# Mutating a helical minibinder against an HTH cro/C1-type domain protein

The binder covered a mostly helical surface of the target, an HTH cro/C1-type domain-containing protein, where small nonpolar residues and a methionine lay among several arginines. The starting design had 89 residues and made most of its contacts through helix 4.

Target sequence: MGQGTLLFRASLGAVLRAERMRQSMTLRDLSARARVSLGYISEIERGQKEASSELLAALCEALDLPLSSVLRDVSDHVETQELALLPVPGLVERDLRAGDGDVVASAA

Starting binder: SNMEELVKALKEMLKAGMRLFAEVLEKAKKKSLEQQRKIGENLMKALEILKKQELTEEEKFYLKHYMKAVEYFLYEVMFEEEMKALEEE

The two are predicted to dock like this:
């Protein structure tokens, strides 16, 4: 599995989960509105499954969000992961490469 | 009075950041010890940046992304709790 595919799936899952929870929706609520199984949504939110374009559109509609807004948030999340945290002047932290991924992706 | 108001505003920003950091640390207890250590390091960096009166563009970029990462982390922990509740049914 390519790094970009894993990064996209993780970022999309995180953004969708955040939007669902900002609206105080349970997985059952979203499942009912989107007509998508609860298990499938939970795996998407974990970054364990890909969402087809049709599924993504259904989830955005159920969340009452424009697709463009969701894609913008995904882009921002991906950018954070790709850049790692930049060094802070004065207390420069070296880029520490963990074997299991970037610190921002796991520490957040 | 202008300097006094600025100092007060900075102190309030630090206090607000400390409450958020406490929430992050409490939720971080569910992560591995290595992940907890890294979260703590990032918290300390964010606190040092918040103490400054003027921020560089790099420091602004760091705070923006750090605050987003904290928000996503909190939702991840809430999701894990939600999944545990579903599994107990």
């Amino acid at each position: 599995m390519g790094q970009g595919t894993l990064l996209f799936r993780a970022s999309l899952g995180a953004v969708l989960r955040a939007e669902r929870m900002r609206q105080s929706m349970t997985l059952r609520d979203l499942s009912a509105r989107a007509r998508v199984s609860l298990g499938y949504i939970s795996e998407i939110e974990r970054g364990q499954k890909e969402a087809s374009s049709e599924l993504l559109a259904a989830l955005c509609e159920a969340l009452d969000l424009p697709l463009s807004s969701v894609l913008r948030d995904v882009s921002d999340h991906v950018e954070t992961q790709e850049l790692a945290l930049l060094p802070v002047p004065g207390l420069v932290e070296r880029d520490l490469r963990a074997g299991d991924g970037d610190v921002v992706a796991s520490a957040a | 009075s202008n300097m006094e108001e600025l100092v007060k505003a900075l102190k309030e920003m630090l206090k607000a950041g400390m409450r958020l950091f406490a929430e992050v640390l409490e939720k971080a207890k569910k992560k591995s010890l290595e992940q907890q250590r890294k979260i703590g390091e990032n918290l300390m960096k964010a606190l040092e940046i918040l103490k400054k009166q003027e921020l560089t563009e790099e420091e602004k970029f760091y705070l923006k992304h750090y605050m987003k990462a904290v928000e996503y982390f909190l939702y991840e922990v809430m999701f894990e709790e939600e999944m545990k509740a579903l599994e107990e049914e």

All structures and outcomes here came from computation, and none was measured at the bench. Each candidate was built from and compared with the reference, the best design up to that point. Mutated positions always belong to the binder, and the residues they touch belong to the target.

## Ala16Ile and Tyr66His

Neither Ala16 in helix 1 nor Tyr66 in helix 4 touched the target steadily. The candidate ranked better and became the reference. The new side chains made no steady contact either, but the pose shifted: binder Lys64 gained a salt bridge to target Asp76, and binder His65 a hydrogen bond to target Glu79, while some packing on target Val88 was lost. The benefit was presumably indirect.

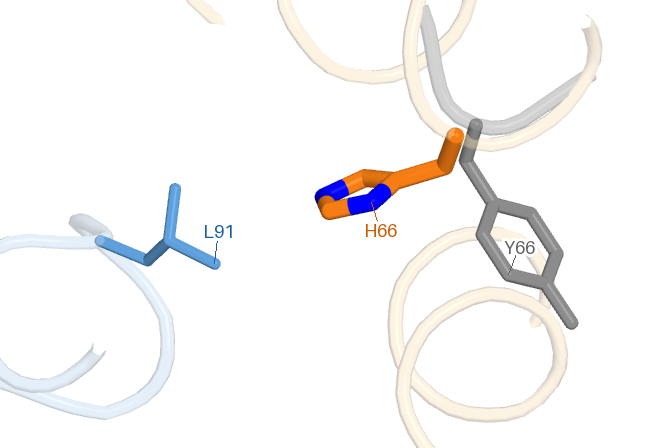
Tyr66His with target Leu91, showing the old side chain in gray, the new one in orange and the target in blue. Throughout, dashed lines are the polar contacts of just the one model drawn; the description keeps to bonds found in a majority of the models.

## His65Phe and Tyr72Arg

Both sites lay in helix 4. His65 hydrogen-bonded to Glu79 and Thr80 and packed against Leu83, while Tyr72 rested on Ala14, Val15, Ala18 and His77. This pair ranked far worse, with no reliable binding mode. Phenylalanine cannot make histidine's hydrogen bonds, and arginine probably suited the largely nonpolar patch poorly.

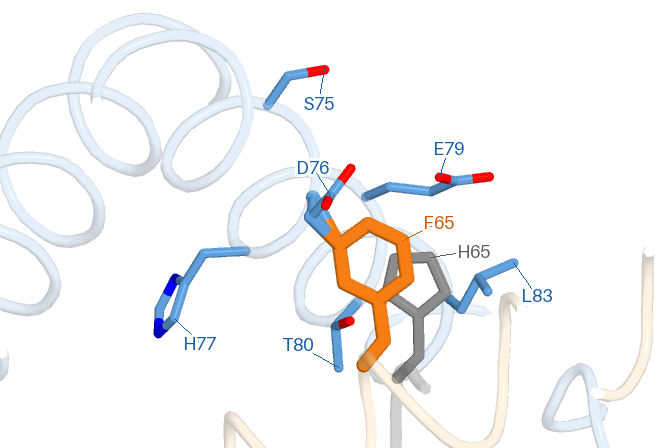
His65Phe with target Glu79, Thr80 and Leu83.

## His65Tyr and Glu76Val

Here the hydrogen-bonding His65 changed along with Glu76, which only grazed Arg17. The ranking fell steeply, and the complex could not be modelled confidently. Like phenylalanine, tyrosine may have been too large to replace histidine, although valine's weak helix preference could also have mattered.

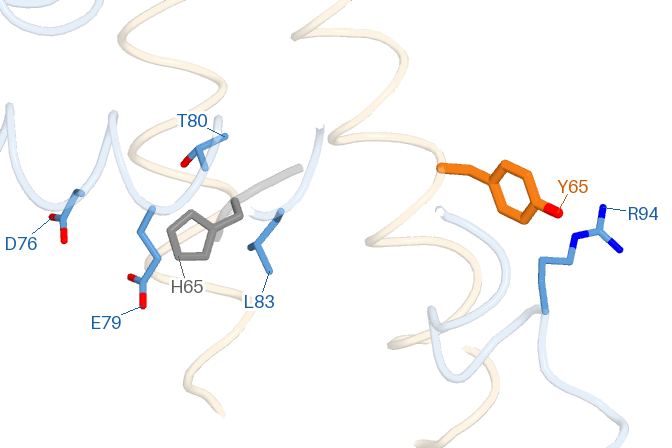
His65Tyr superimposed on the reference pose, near target Glu79, Thr80 and Leu83.

## Ala69Gln and Tyr72His

Ala69 brushed Thr80, one helical turn from Tyr72 on its nonpolar patch. The candidate ranked far worse and its placement was uncertain. Histidine, like arginine, may have covered that patch poorly, or glutamine may have crowded the interface.

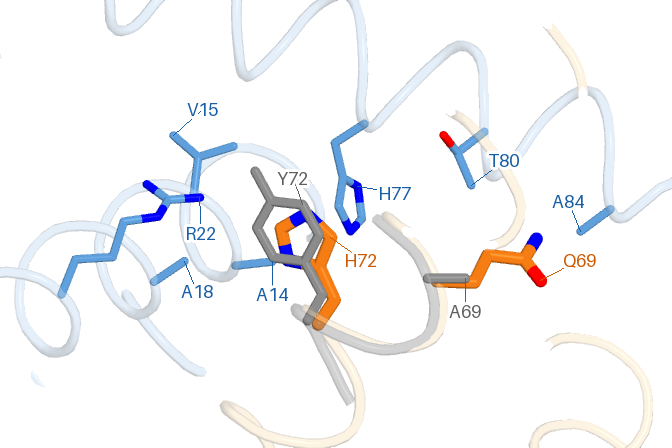
Tyr72His and Ala69Gln with target Ala14, Val15, Ala18, His77 and Thr80.

## Tyr75Glu and Phe79Met

Further along helix 4, Tyr75 lay against Ala18, Met21 and Arg22, and Phe79 against Arg17, Leu27, Ser42, Glu45 and Arg46. A far worse ranking followed, without a trustworthy pose. Losing two neighboring rings at once plausibly removed too much packing.

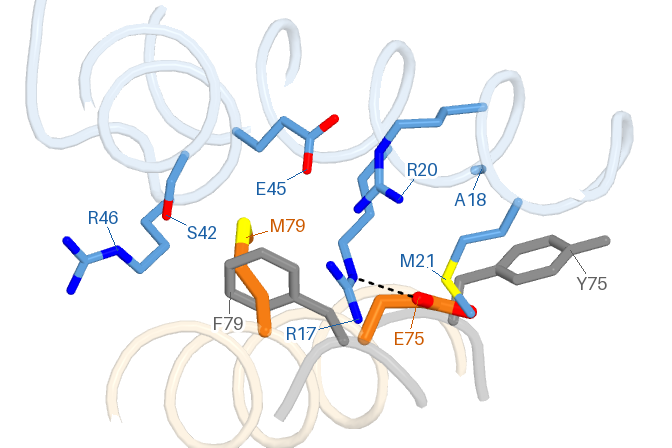
Phe79Met and Tyr75Glu with target Arg17, Ala18, Met21, Ser42 and Arg46.

## Glu48Met and Glu82Lys

Glu48 in helix 3 had no steady partner. Glu82 in helix 4 formed a salt bridge with Arg20 and a hydrogen bond to the Leu27 backbone. These mutations ranked far worse, leaving the binding mode unresolved. Lysine would face a like charge and could not accept that hydrogen bond, making it the likelier cause.

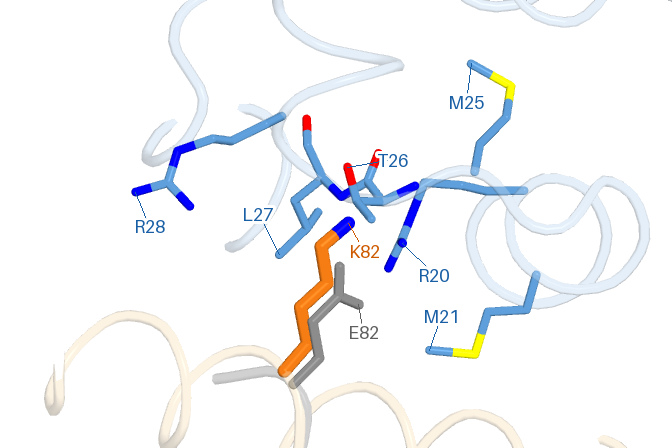
Glu82Lys superimposed on the reference pose, near target Arg20 and Leu27.

## Lys64Arg and Glu89Leu

Lys64 formed a salt bridge with Asp76, and the terminal Glu89 another with Arg28. The candidate came out far worse. In a shifted pose, Arg64 had no steady partner, Leu89 scarcely reached Arg28, and binder His65 let go of target Glu79. The lost polar contacts probably contributed.

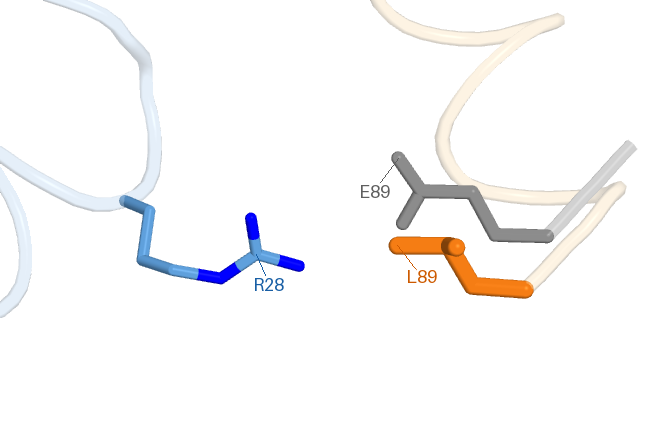
Glu89Leu with target Arg28.

## Lys38Leu and Leu86Arg

Binder Lys38 in helix 3 skimmed target Ala84, and binder Leu86 in helix 4 packed against target Leu38. Together the mutations ranked worse. The new leucine reached target Leu85, Leu86 and Pro87, and the arginine kept the old contact, but binder Phe79 traded target Leu27 for Met21. Placing a positive charge on a leucine may have outweighed the added packing.

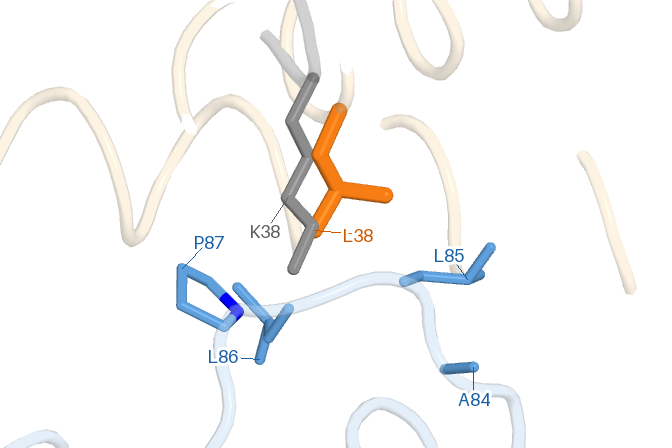
Lys38Leu with target Ala84, Leu85, Leu86 and Pro87.

## Tyr75Glu and Met83Glu

Tyr75 covered Ala18, Met21 and Arg22, and Met83, two turns on, touched Ser42. The result was far worse, with no dependable pose. Partly burying two new carboxylates may have been too costly, even with arginines nearby.

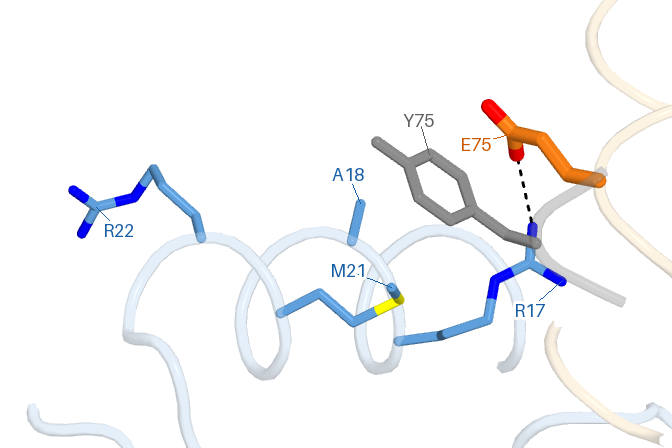
Tyr75Glu with target Arg17, Ala18, Met21 and Arg22.

## Phe61Trp and Tyr75Leu

Phe61, early in helix 4, packed against Glu79 and Leu83, far from Tyr75 and its Met21 patch. This candidate ranked far worse and could not be placed with confidence. Tryptophan may have been too bulky or leucine a poor fit, and the pairing could not distinguish the two.

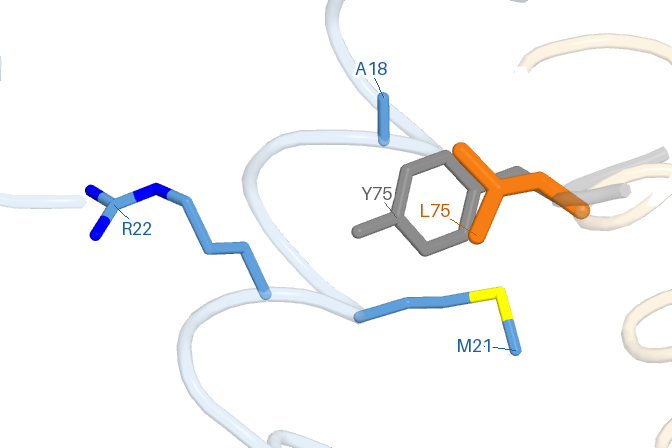
Tyr75Leu with target Ala18, Met21 and Arg22.

## Glu58Leu and Glu82Ser

Glu58 in helix 4 made no lasting contact, whereas Glu82 held Arg20 and the Leu27 backbone. The ranking was far worse and the pose unreliable. Serine, short and uncharged, probably could not bridge those partners.

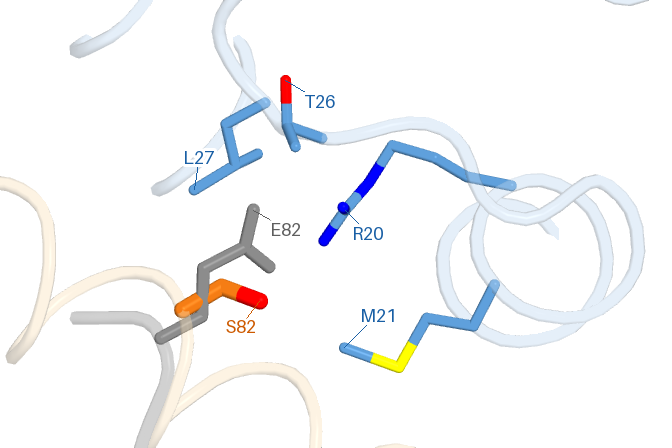
Glu82Ser superimposed on the reference pose, near target Arg20 and Leu27.

## Leu20Gly and Lys64Tyr

Leu20 in helix 2 had no steady target contact, and Lys64 paired with Asp76. Ranking better, this candidate became the reference. Tyr64 both hydrogen-bonded to Asp76 and packed against it, and binder helix 3 gained contacts with target Leu85 and Pro87. The ring may have compensated for the salt bridge, though Gly20, still without a partner, could have helped by altering the binder's own packing.

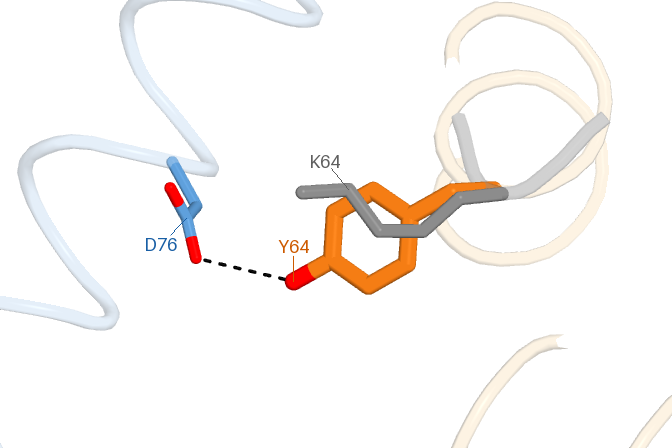
Lys64Tyr with target Asp76, the old binder superimposed on the new pose.

## Gln35Asn and Tyr75Arg

Gln35 in helix 3 now touched Pro87, while Tyr75 lay on Ala18 and Met21. The pair ranked far worse, and no convincing pose emerged. Target Arg17 and Arg22 may have repelled the arginine, though the shortened side chain at 35 could also have contributed.

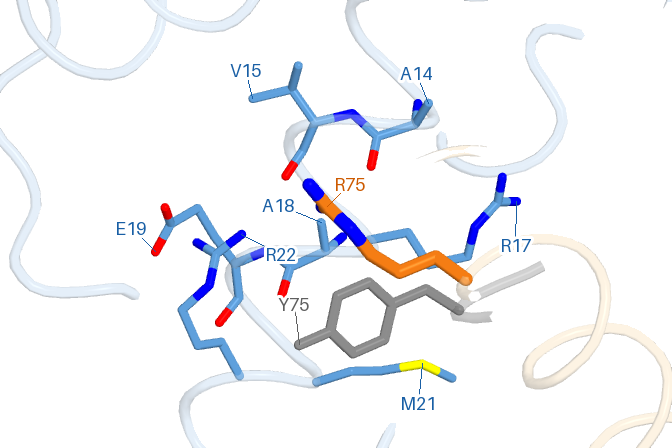
Tyr75Arg superimposed on the reference pose, near target Arg17, Ala18, Met21 and Arg22.

## His66Tyr, Glu82Asp and Leu86Trp

His66 had come to rest on Leu85, Glu82 still held Arg20 and Leu27, and binder Leu86 touched target Leu38. All three together ranked far worse, with an uncertain binding mode. Aspartate kept the charge but perhaps lacked the reach, and either larger ring might have clashed.

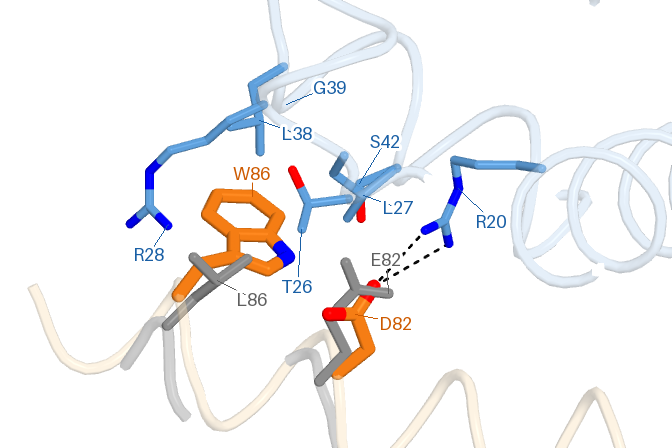
Glu82Asp and Leu86Trp with target Arg20, Leu27, Arg28 and Leu38.

## Ile49Glu and Tyr75Glu

Ile49 in helix 3 had no steady partner, and Tyr75 covered Ala18 and Met21. The ranking was essentially unchanged, so the reference stayed. Glu49 made no steady contact and Glu75 kept only Ala18. The pose shifted, with binder Leu6 reaching target Ser106 and Ala107 as helix 3 lost contacts. Tyr75 was thus dispensable in this setting, so the earlier drops with Tyr75Glu may have depended on the accompanying mutations or the older reference.

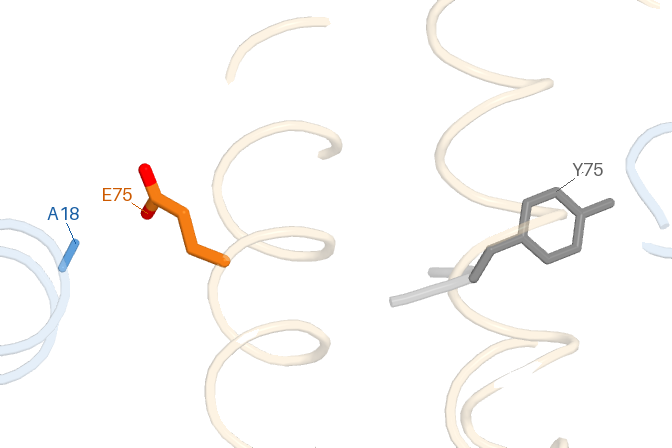
Tyr75Glu with target Ala18, the old binder superimposed on the new pose.

## Gln35Glu, Met78Arg and Leu86Met

Binder Gln35 touched Pro87, Met78 packed against Met21, and binder Leu86 against target Leu38. This candidate ranked far better and took over as the reference. Arg78 stayed on Met21 and added a hydrogen bond to its backbone, Met86 spanned target Leu38 and Arg28, and Glu35 had no steady partner. The pose shifted too, bringing binder Met18 onto target Thr80 and Leu83. Longer, flexible side chains may have fitted this edge better, but no mutation could be credited alone.

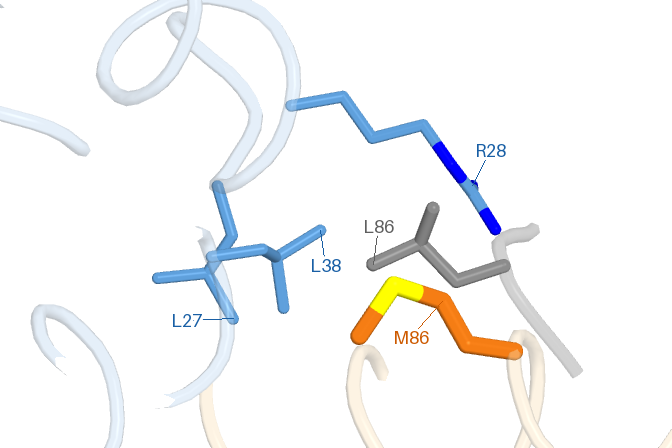
Leu86Met with target Leu27, Arg28 and Leu38.

## What this target wants from a binder

The best design carried Ala16Ile, Leu20Gly, Gln35Glu, Lys64Tyr, Tyr66His, Met78Arg and Leu86Met. It ranked far better than the start, with a confidently predicted interface.

Final binder: SNMEELVKALKEMLKIGMRGFAEVLEKAKKKSLEEQRKIGENLMKALEILKKQELTEEEKFYLYHHMKAVEYFLYEVRFEEEMKAMEEE

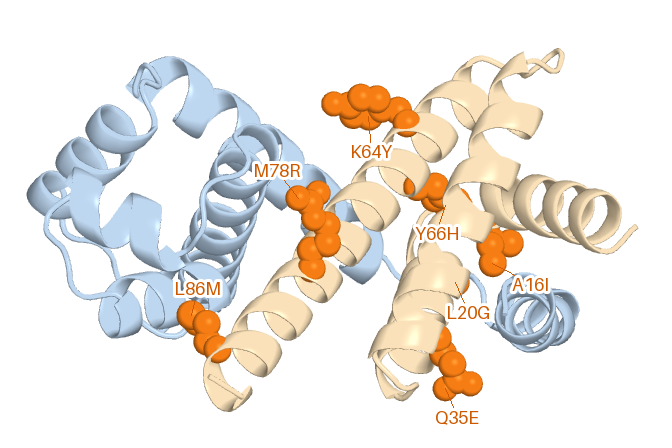
The final complex, with the target in pale blue, the binder in pale orange and the mutated side chains as orange spheres.

The predictions favored keeping binder helix 4 as the main contact surface: His65 hydrogen-bonding to target Thr80, Tyr72 on the nonpolar patch around target Val15, Phe79 among target Arg17, Leu27 and Arg46, and a full-length glutamate at 82 for target Arg20 and the Leu27 backbone. Binder Glu71, Glu80 and Glu89 paired with further target arginines.

The favored designs also had tyrosine at 64, arginine at 78 and methionine at 86. In the final model, binder helices 1 to 3 held the target's C-terminal stretch, largely through nonpolar residues such as Leu6, Ile16, Val24 and Ile39.

The predictions argued against larger rings at binder position 65, replacing Tyr72 with arginine or histidine, and shortening Glu82 or reversing its charge. Tyrosine remained the safest choice at 75, although glutamate was tolerated once. Every candidate combined mutations, so these preferences remain inferences.